# Reshaping a nanobody against a Streptomyces Sel1 repeat protein

The target was a Sel1 repeat family protein from Streptomyces.

Target sequence: MSVPATPDAALWRLVRAAYDDGHPISMQDAARAAELGYVQGMVVYGIGLGNVGRDAEAEGWLRRSITHGDPMGSVALGTLYLDRGDLDEAERVIRPVAESGNAGAKEALAEIRQRRAARR

Starting nanobody, numbered sequentially along the chain: QVQLVESGGGLVQAGGSLRLSCAASRSINSLYPMGWYRQAPGKQRELVADITFLGVVNYADSVKGRFTIARDNAKNTAYLQMNSLKPEDTAVYYCNANLLRRSSEDLWGQGTQVTVSS

All structures and binding outcomes here were computed, and none was measured in an experiment.

## Step 1: Asp50→Glu, Leu54→Val and Gly55→Asn

Checked in silico, Asp50→Glu, Leu54→Val and Gly55→Asn together looked like a major downgrade. In the starting binder's CDR2 loop, Asp50 hydrogen-bonded to target Asn51, Leu54 nestled against target Tyr19, Val44 and Ile47, and Gly55 paired its backbone with that of target Ile25. The variant could not be placed reliably on the target, and no single substitution could be blamed. The starting design remained the current lead.

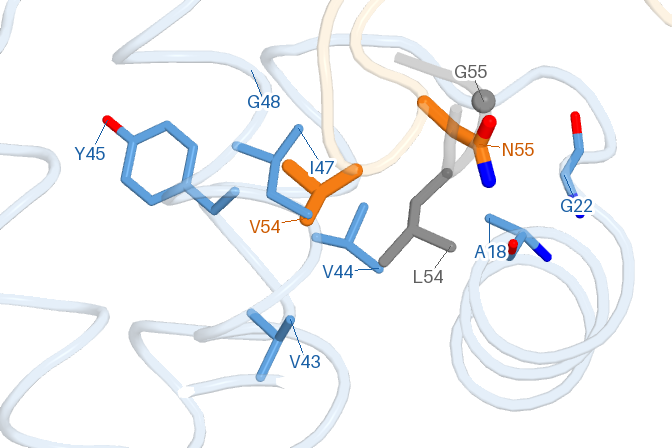
Leu54→Val and Gly55→Asn laid onto the earlier pose near target Val44, Ile47 and Gly48, with old side chains gray, new ones orange and target residues blue. Only one of the repeated predictions is pictured each time, with dashes for its possible hydrogen bonds; the discussion ignores those that don't recur across predictions.

## Step 2: Asp50→Thr

Asp50→Thr alone was predicted to weaken binding and was dropped. Threonine still hydrogen-bonded to target Asn51, so the contacts did not explain the loss. One possibility is that aspartate's charged carboxylate made a better partner for the asparagine amide than a neutral hydroxyl did.

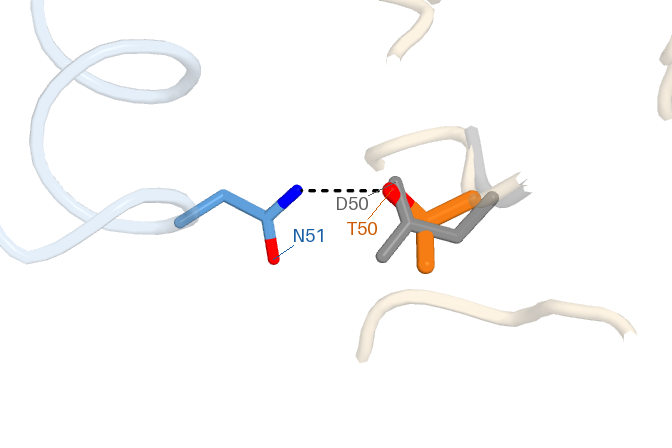
Asp50→Thr beside target Asn51.

## Step 3: Asn98→His

The computed binding call for Asn98→His, in CDR3, was a gain, and this variant became the current lead. Neither side chain held a steady contact with the target. The benefit may have been indirect, perhaps through the bulkier ring influencing the shape of the loop.

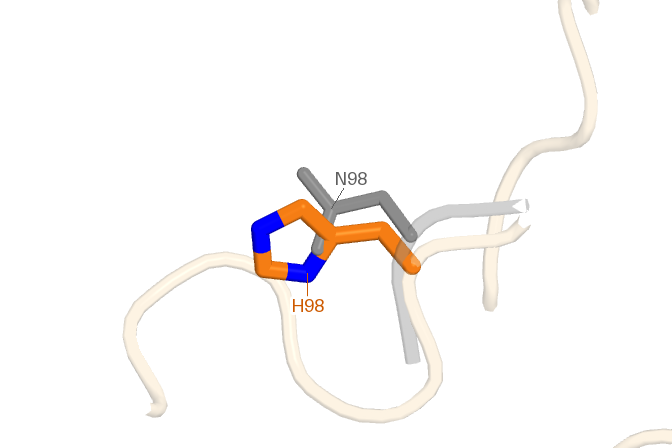
Asn98→His, with no target residue near enough to draw.

## Step 4: Asp50→Ser, Val57→Leu and Ser103→Tyr

The modelled outcome of Asp50→Ser, Val57→Leu and Ser103→Tyr was a much less stable complex, and the set was discarded. In the current lead, Asp50 bonded to target Asn51, Val57 lay against target Pro24 and shared a backbone hydrogen bond with target Ile25, and Ser103 in CDR3 only grazed target Arg115. No dependable arrangement emerged for the variant, leaving its contacts unknown.

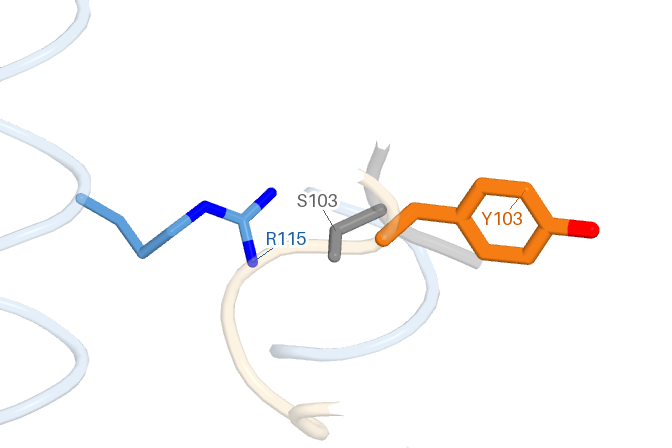
Ser103→Tyr laid onto the earlier pose, near target Arg115.

## Step 5: Phe53→Gly

With Phe53→Gly, the expected result was essentially no change in binding, so the current lead stayed. This CDR2 position merely brushed target Gly22 before and after, although binder Leu100 lost its packing against target Arg115. That a whole aromatic ring could go suggested it contributed little in this design.

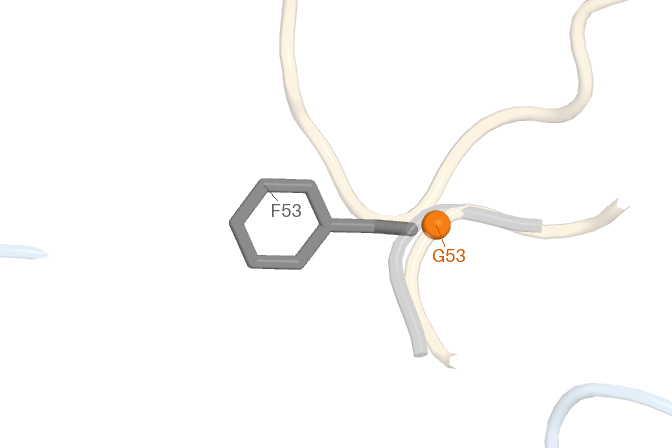
Phe53→Gly, with no target residue near enough to draw.

## Step 6: Leu54→Trp

In silico, Leu54→Trp looked like a downgrade, and it was not kept. Tryptophan retained leucine's contacts with target Tyr19, Val44 and Ile47, reached target Val43, Met72 and Ala76, and hydrogen-bonded to the Tyr19 backbone.

The surroundings shifted too. Binder Tyr32 gained a hydrogen bond to target Glu111, and binder Leu100 traded target Arg115 for Ile47 and Asn51. Binder Thr52 came away from target Ile47, and binder Arg102 lost its salt bridge to target Asp55. The large ring may have won its extra contacts at the expense of the overall fit.

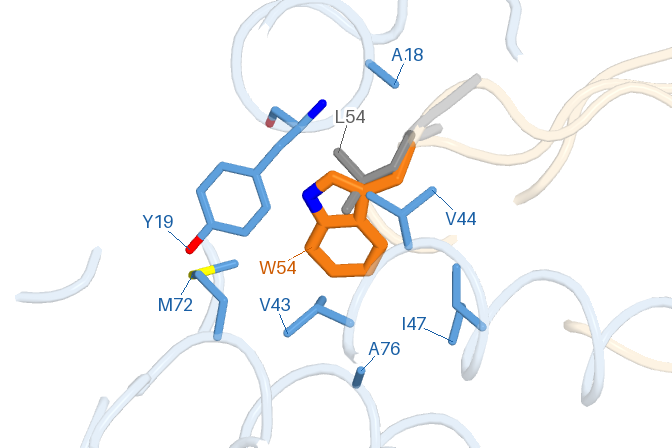
Leu54→Trp among target Tyr19, Val43, Val44, Ile47, Met72 and Ala76.

## Step 7: Val56→Leu, Leu100→Val and Ser103→Ala

Val56→Leu, Leu100→Val and Ser103→Ala were predicted to weaken binding sharply and were set aside. Leucine at CDR2 position 56 met target Met27, Val44 and Gly48, just as valine had. In CDR3, Leu100 had rested on target Leu82 and Arg115, which the shorter valine hardly reached, while position 103 stayed at the fringe of Arg115. Crowding at 56 or lost packing at 100 could each have contributed.

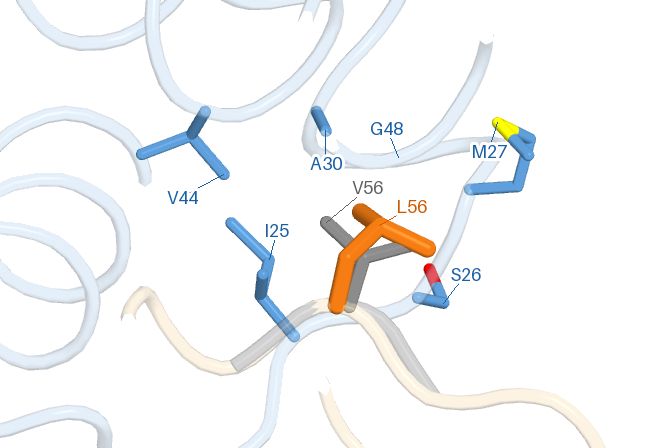
Val56→Leu near target Met27, Val44 and Gly48.

## Step 8: Asn29→Lys, Arg101→Lys and Arg102→Leu

For Asn29→Lys, Arg101→Lys and Arg102→Leu, the computed call was no real change, and the current lead stood. Binder Arg101 had formed salt bridges with target Asp55 and Asp83, hydrogen-bonded to the backbone of target Gly50 and leaned on target Asn51. Lysine kept only a backbone hydrogen bond to Asp83, and lay against that residue.

Leucine at 102 gave up a salt bridge to target Asp55 and a backbone bond to Asp83, while CDR1 position 29 stayed marginal, near target Glu107. The salt bridges were apparently worth less than they looked, as often happens where water competes for the charges.

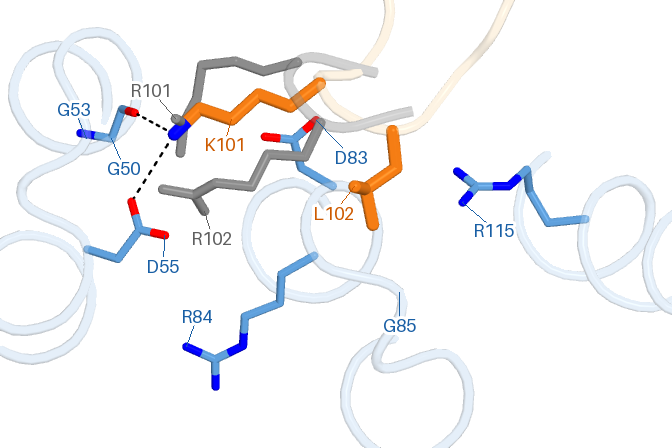
Arg101→Lys and Arg102→Leu near target Gly50, Asp55, Asp83 and Arg115.

## Step 9: Asp50→Ser, Val56→Met and Arg101→His

As modelled, Asp50→Ser, Val56→Met and Arg101→His greatly destabilized the complex, and none was retained. They altered the binder's partner for target Asn51, its compact hydrophobic contact with target Met27, Val44 and Gly48, and the arginine bridging target Asp55 and Asp83. The variant's placement was too uncertain to show which mattered most.

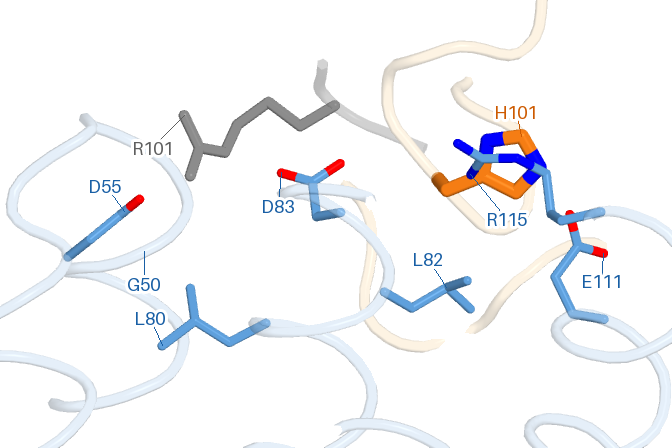
Arg101→His laid onto the earlier pose, near target Gly50, Asp55 and Asp83.

## Step 10: Pro33→Ser, Gly55→Val and Val56→Leu

A binder taking on Pro33→Ser, Gly55→Val and Val56→Leu was expected to suffer a large loss of binding, so the current lead was unchanged. Serine in CDR1 only skimmed target Asn51, where proline had packed. Val55 touched target Ala18 and Val44 but lacked glycine's backbone bond to Ile25, and Leu56 exchanged target Val44 for Ile25.

Binder Ile51 also left target Pro24, and new contacts elsewhere, including binder Leu99 on target Thr79, did not compensate. Added bulk plausibly pried CDR2 out of its alignment with the target loop, though the substitutions were not separated.

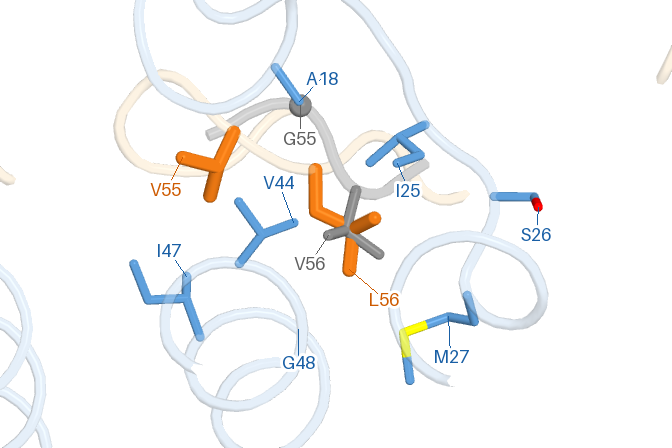
Gly55→Val and Val56→Leu near target Ala18, Ile25, Met27 and Val44.

## Step 11: Ser103→Thr

Checked computationally, Ser103→Thr looked like a wash and was not carried forward. Both residues made only glancing contact with target Arg115, so the added methyl group probably had little to engage.

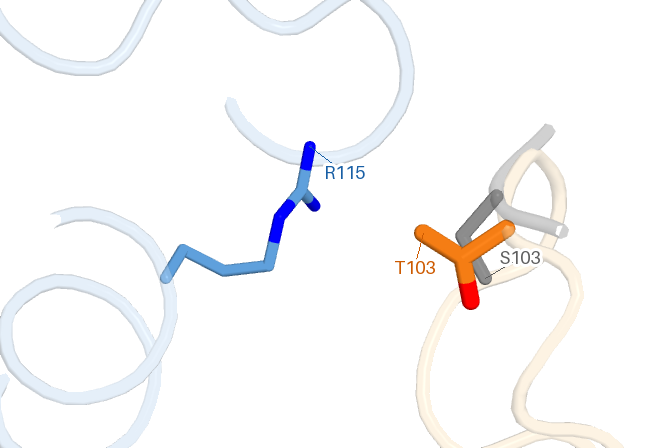
Ser103→Thr beside target Arg115.

## Step 12: Ser27→Ala, Pro33→Leu and Asp50→Gly

Ser27→Ala, Pro33→Leu and Asp50→Gly were predicted to weaken binding severely and were dropped. Ser27 in CDR1 had scarcely reached target Glu107, whereas binder Pro33 and Asp50 both engaged target Asn51. Enlarging one of these neighbours while removing the other's side chain may have spoiled that site, but there was no trustworthy complex to confirm it.

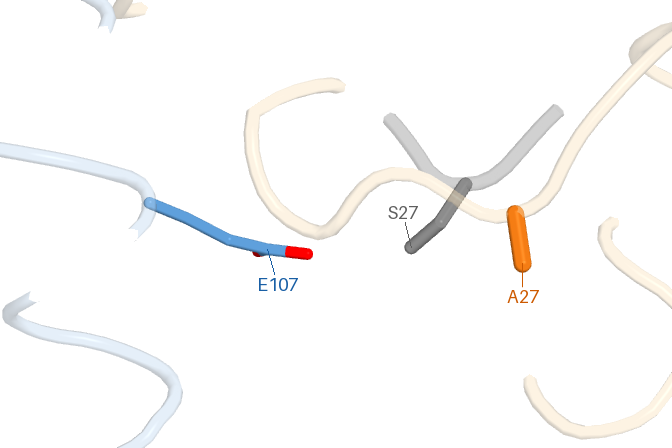
Ser27→Ala laid onto the earlier pose, near target Glu107.

## Step 13: Leu54→Phe

The predicted call for Leu54→Phe was a large loss, and leucine stayed. The variant found no convincing position on the target. Together with the tryptophan result, this suggested that the hydrophobic patch of target Tyr19, Val44 and Ile47 suited a branched aliphatic side chain better than a broad, rigid ring. Size alone was no explanation, since the larger tryptophan had done less harm.

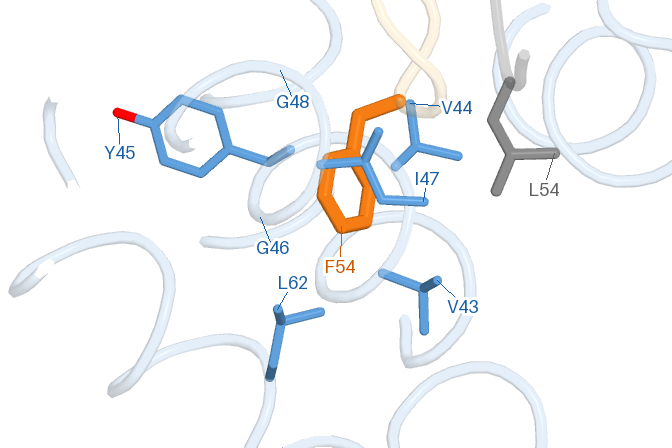
Leu54→Phe laid onto the earlier pose, near target Val43, Val44 and Ile47.

## Step 14: Thr52→Ser

The modelled outcome of Thr52→Ser was a less stable complex, so threonine was retained. In CDR2 it had fitted against target Ile47 and Asn51, while serine reached only Asn51. The residues differ by a methyl group, which likely supplied a useful hydrophobic contact with the isoleucine.

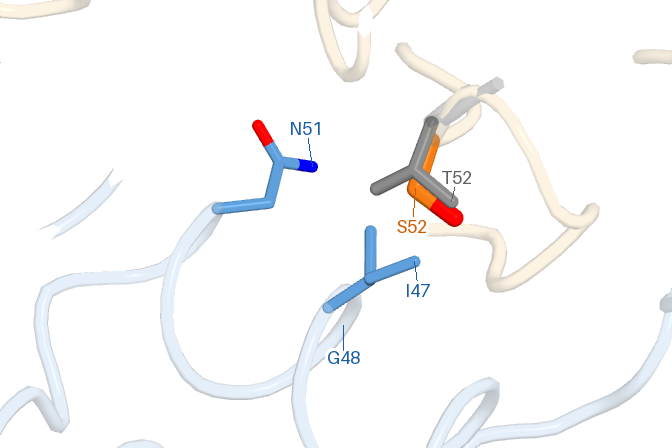
Thr52→Ser near target Ile47, Gly48 and Asn51.

## Step 15: Asp50→Asn

With Asp50→Asn, the expected result was a loss of binding, and the variant was passed over. The hydrogen bond to target Asn51 survived, though binder Arg101 no longer lay against that residue. Asparagine has nearly the shape of aspartate without the charge, so this result, like the one for threonine, pointed to the carboxylate itself. Glutamate had fared badly too, but it is longer and came with other substitutions.

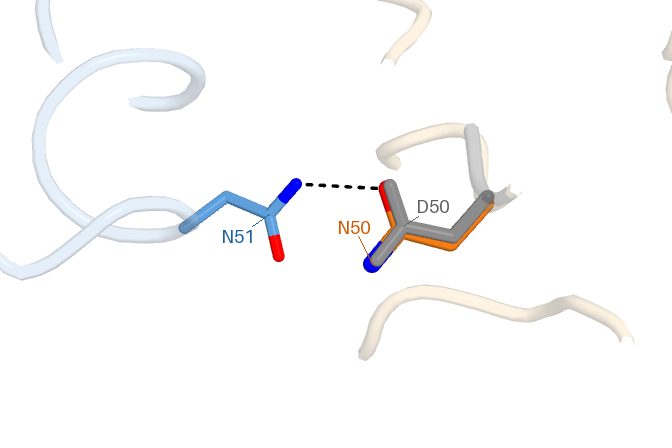
Asp50→Asn beside target Asn51.

## Step 16: Gly55→Leu

In silico, Gly55→Leu looked like a steep downgrade and was rejected. Glycine had bonded backbone to backbone with target Ile25, and the leucine variant yielded no reliable binding arrangement. Such a close approach probably needed glycine's small size or unusual backbone freedom, consistent with the poor showing of the combinations carrying asparagine or valine here.

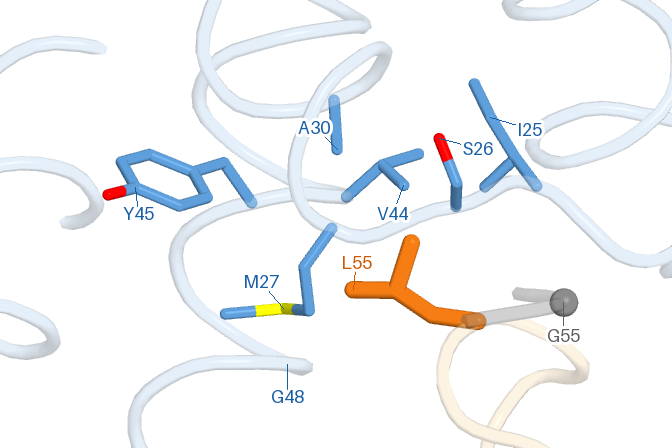
Gly55→Leu laid onto the earlier pose, near target Ile25, Met27 and Val44.

## Step 17: Pro33→Ala

Pro33→Ala was predicted to strengthen binding, and it joined His98 in the current lead. Alanine made less contact with target Asn51 than proline had, but binder His98 now hydrogen-bonded to that residue. Binder Asn73 gained a bond to the backbone of target Asp21, binder Leu99 replaced Leu31 against target Thr79, and binder Leu100 left target Arg115.

Removing the proline ring may have let the loops settle differently. Serine and leucine at this position had appeared only in combinations, so their own effects were unknown.

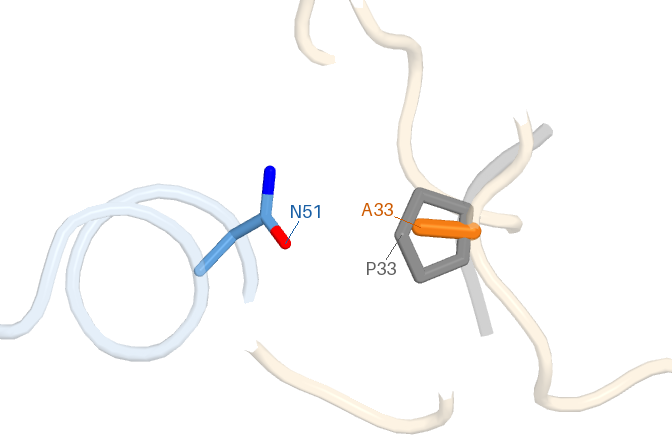
Pro33→Ala beside target Asn51.

## Step 18: Phe53→Gly, Leu99→Arg and Leu100→Phe

The computed call for Phe53→Gly, Leu99→Arg and Leu100→Phe was a gain, and all three entered the current lead. Arg99 kept leucine's packing against target Thr79 and Asp83, let go of Leu82, and formed salt bridges with target Asp83 and Glu111, despite the nearby positive charge of target Arg115. Phe100 stayed on target Thr79 and Leu80 while exchanging Asp83 for Ile47 and Gly50.

Binder Phe53 had by now settled against target Ile47. Glycine gave that up, and binder Leu31 gained contacts with target Ile47, Met72 and Ala76. A better match of charged to charged and hydrophobic to hydrophobic surfaces could explain the gain, but no substitution could be credited alone.

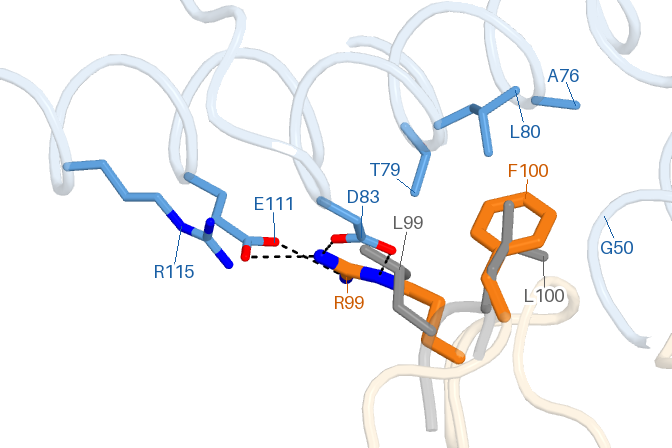
Leu99→Arg and Leu100→Phe near target Gly50, Thr79, Leu80, Asp83, Glu111 and Arg115.

## The resulting design

The best design came from step 18 and carried Pro33→Ala, Phe53→Gly, Asn98→His, Leu99→Arg and Leu100→Phe. It was predicted to bind far better than the starting nanobody, with a confidently modelled interface.

Final sequence: QVQLVESGGGLVQAGGSLRLSCAASRSINSLYAMGWYRQAPGKQRELVADITGLGVVNYADSVKGRFTIARDNAKNTAYLQMNSLKPEDTAVYYCNAHRFRRSSEDLWGQGTQVTVSS

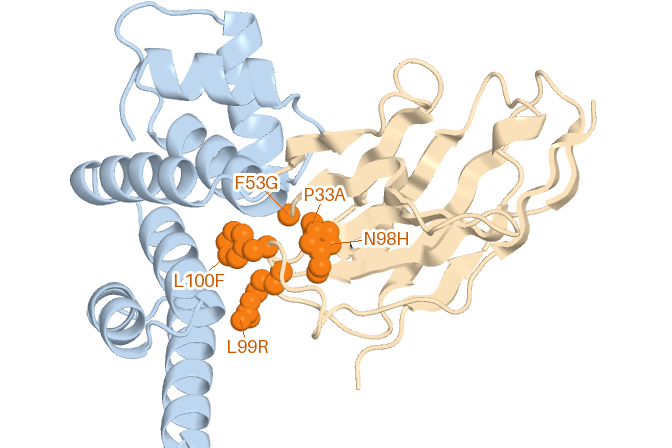
The whole final complex, with the target pale blue, the binder pale orange and side chains that differ from the start as orange spheres.

## What this target wants from a binder

The predictions favored preserving the CDR2 core: aspartate at 50 for target Asn51, threonine at 52 for target Ile47, leucine at 54 for target Tyr19, Val44 and Ile47, and glycine at 55 for backbone pairing with target Ile25. Binder Ile51 and Val57 covered target Pro24, and Val56 met target Met27, Val44 and Gly48. The case for keeping both valines rested only on combined substitutions.

Around that core, the predictions favored alanine at 33 and histidine at 98, which ended up bonded to target Asn51. They also favored, as a set, glycine at 53, arginine at 99 facing target Asp83 and Glu111, and phenylalanine at 100 against target Ile47, Thr79 and Leu80. In the final model, binder Leu31 added hydrophobic packing against the target's helices, and binder Glu105 paired with target Arg115. Binder positions 29 and 101 to 103 tolerated some changes without benefit.

The changes to avoid, by these predictions, were a neutral residue at 50, a trimmed side chain at 52, an aromatic ring at 54 and added bulk at 55. Extra contacts were no guarantee of stronger predicted binding when they disturbed the fit of this core.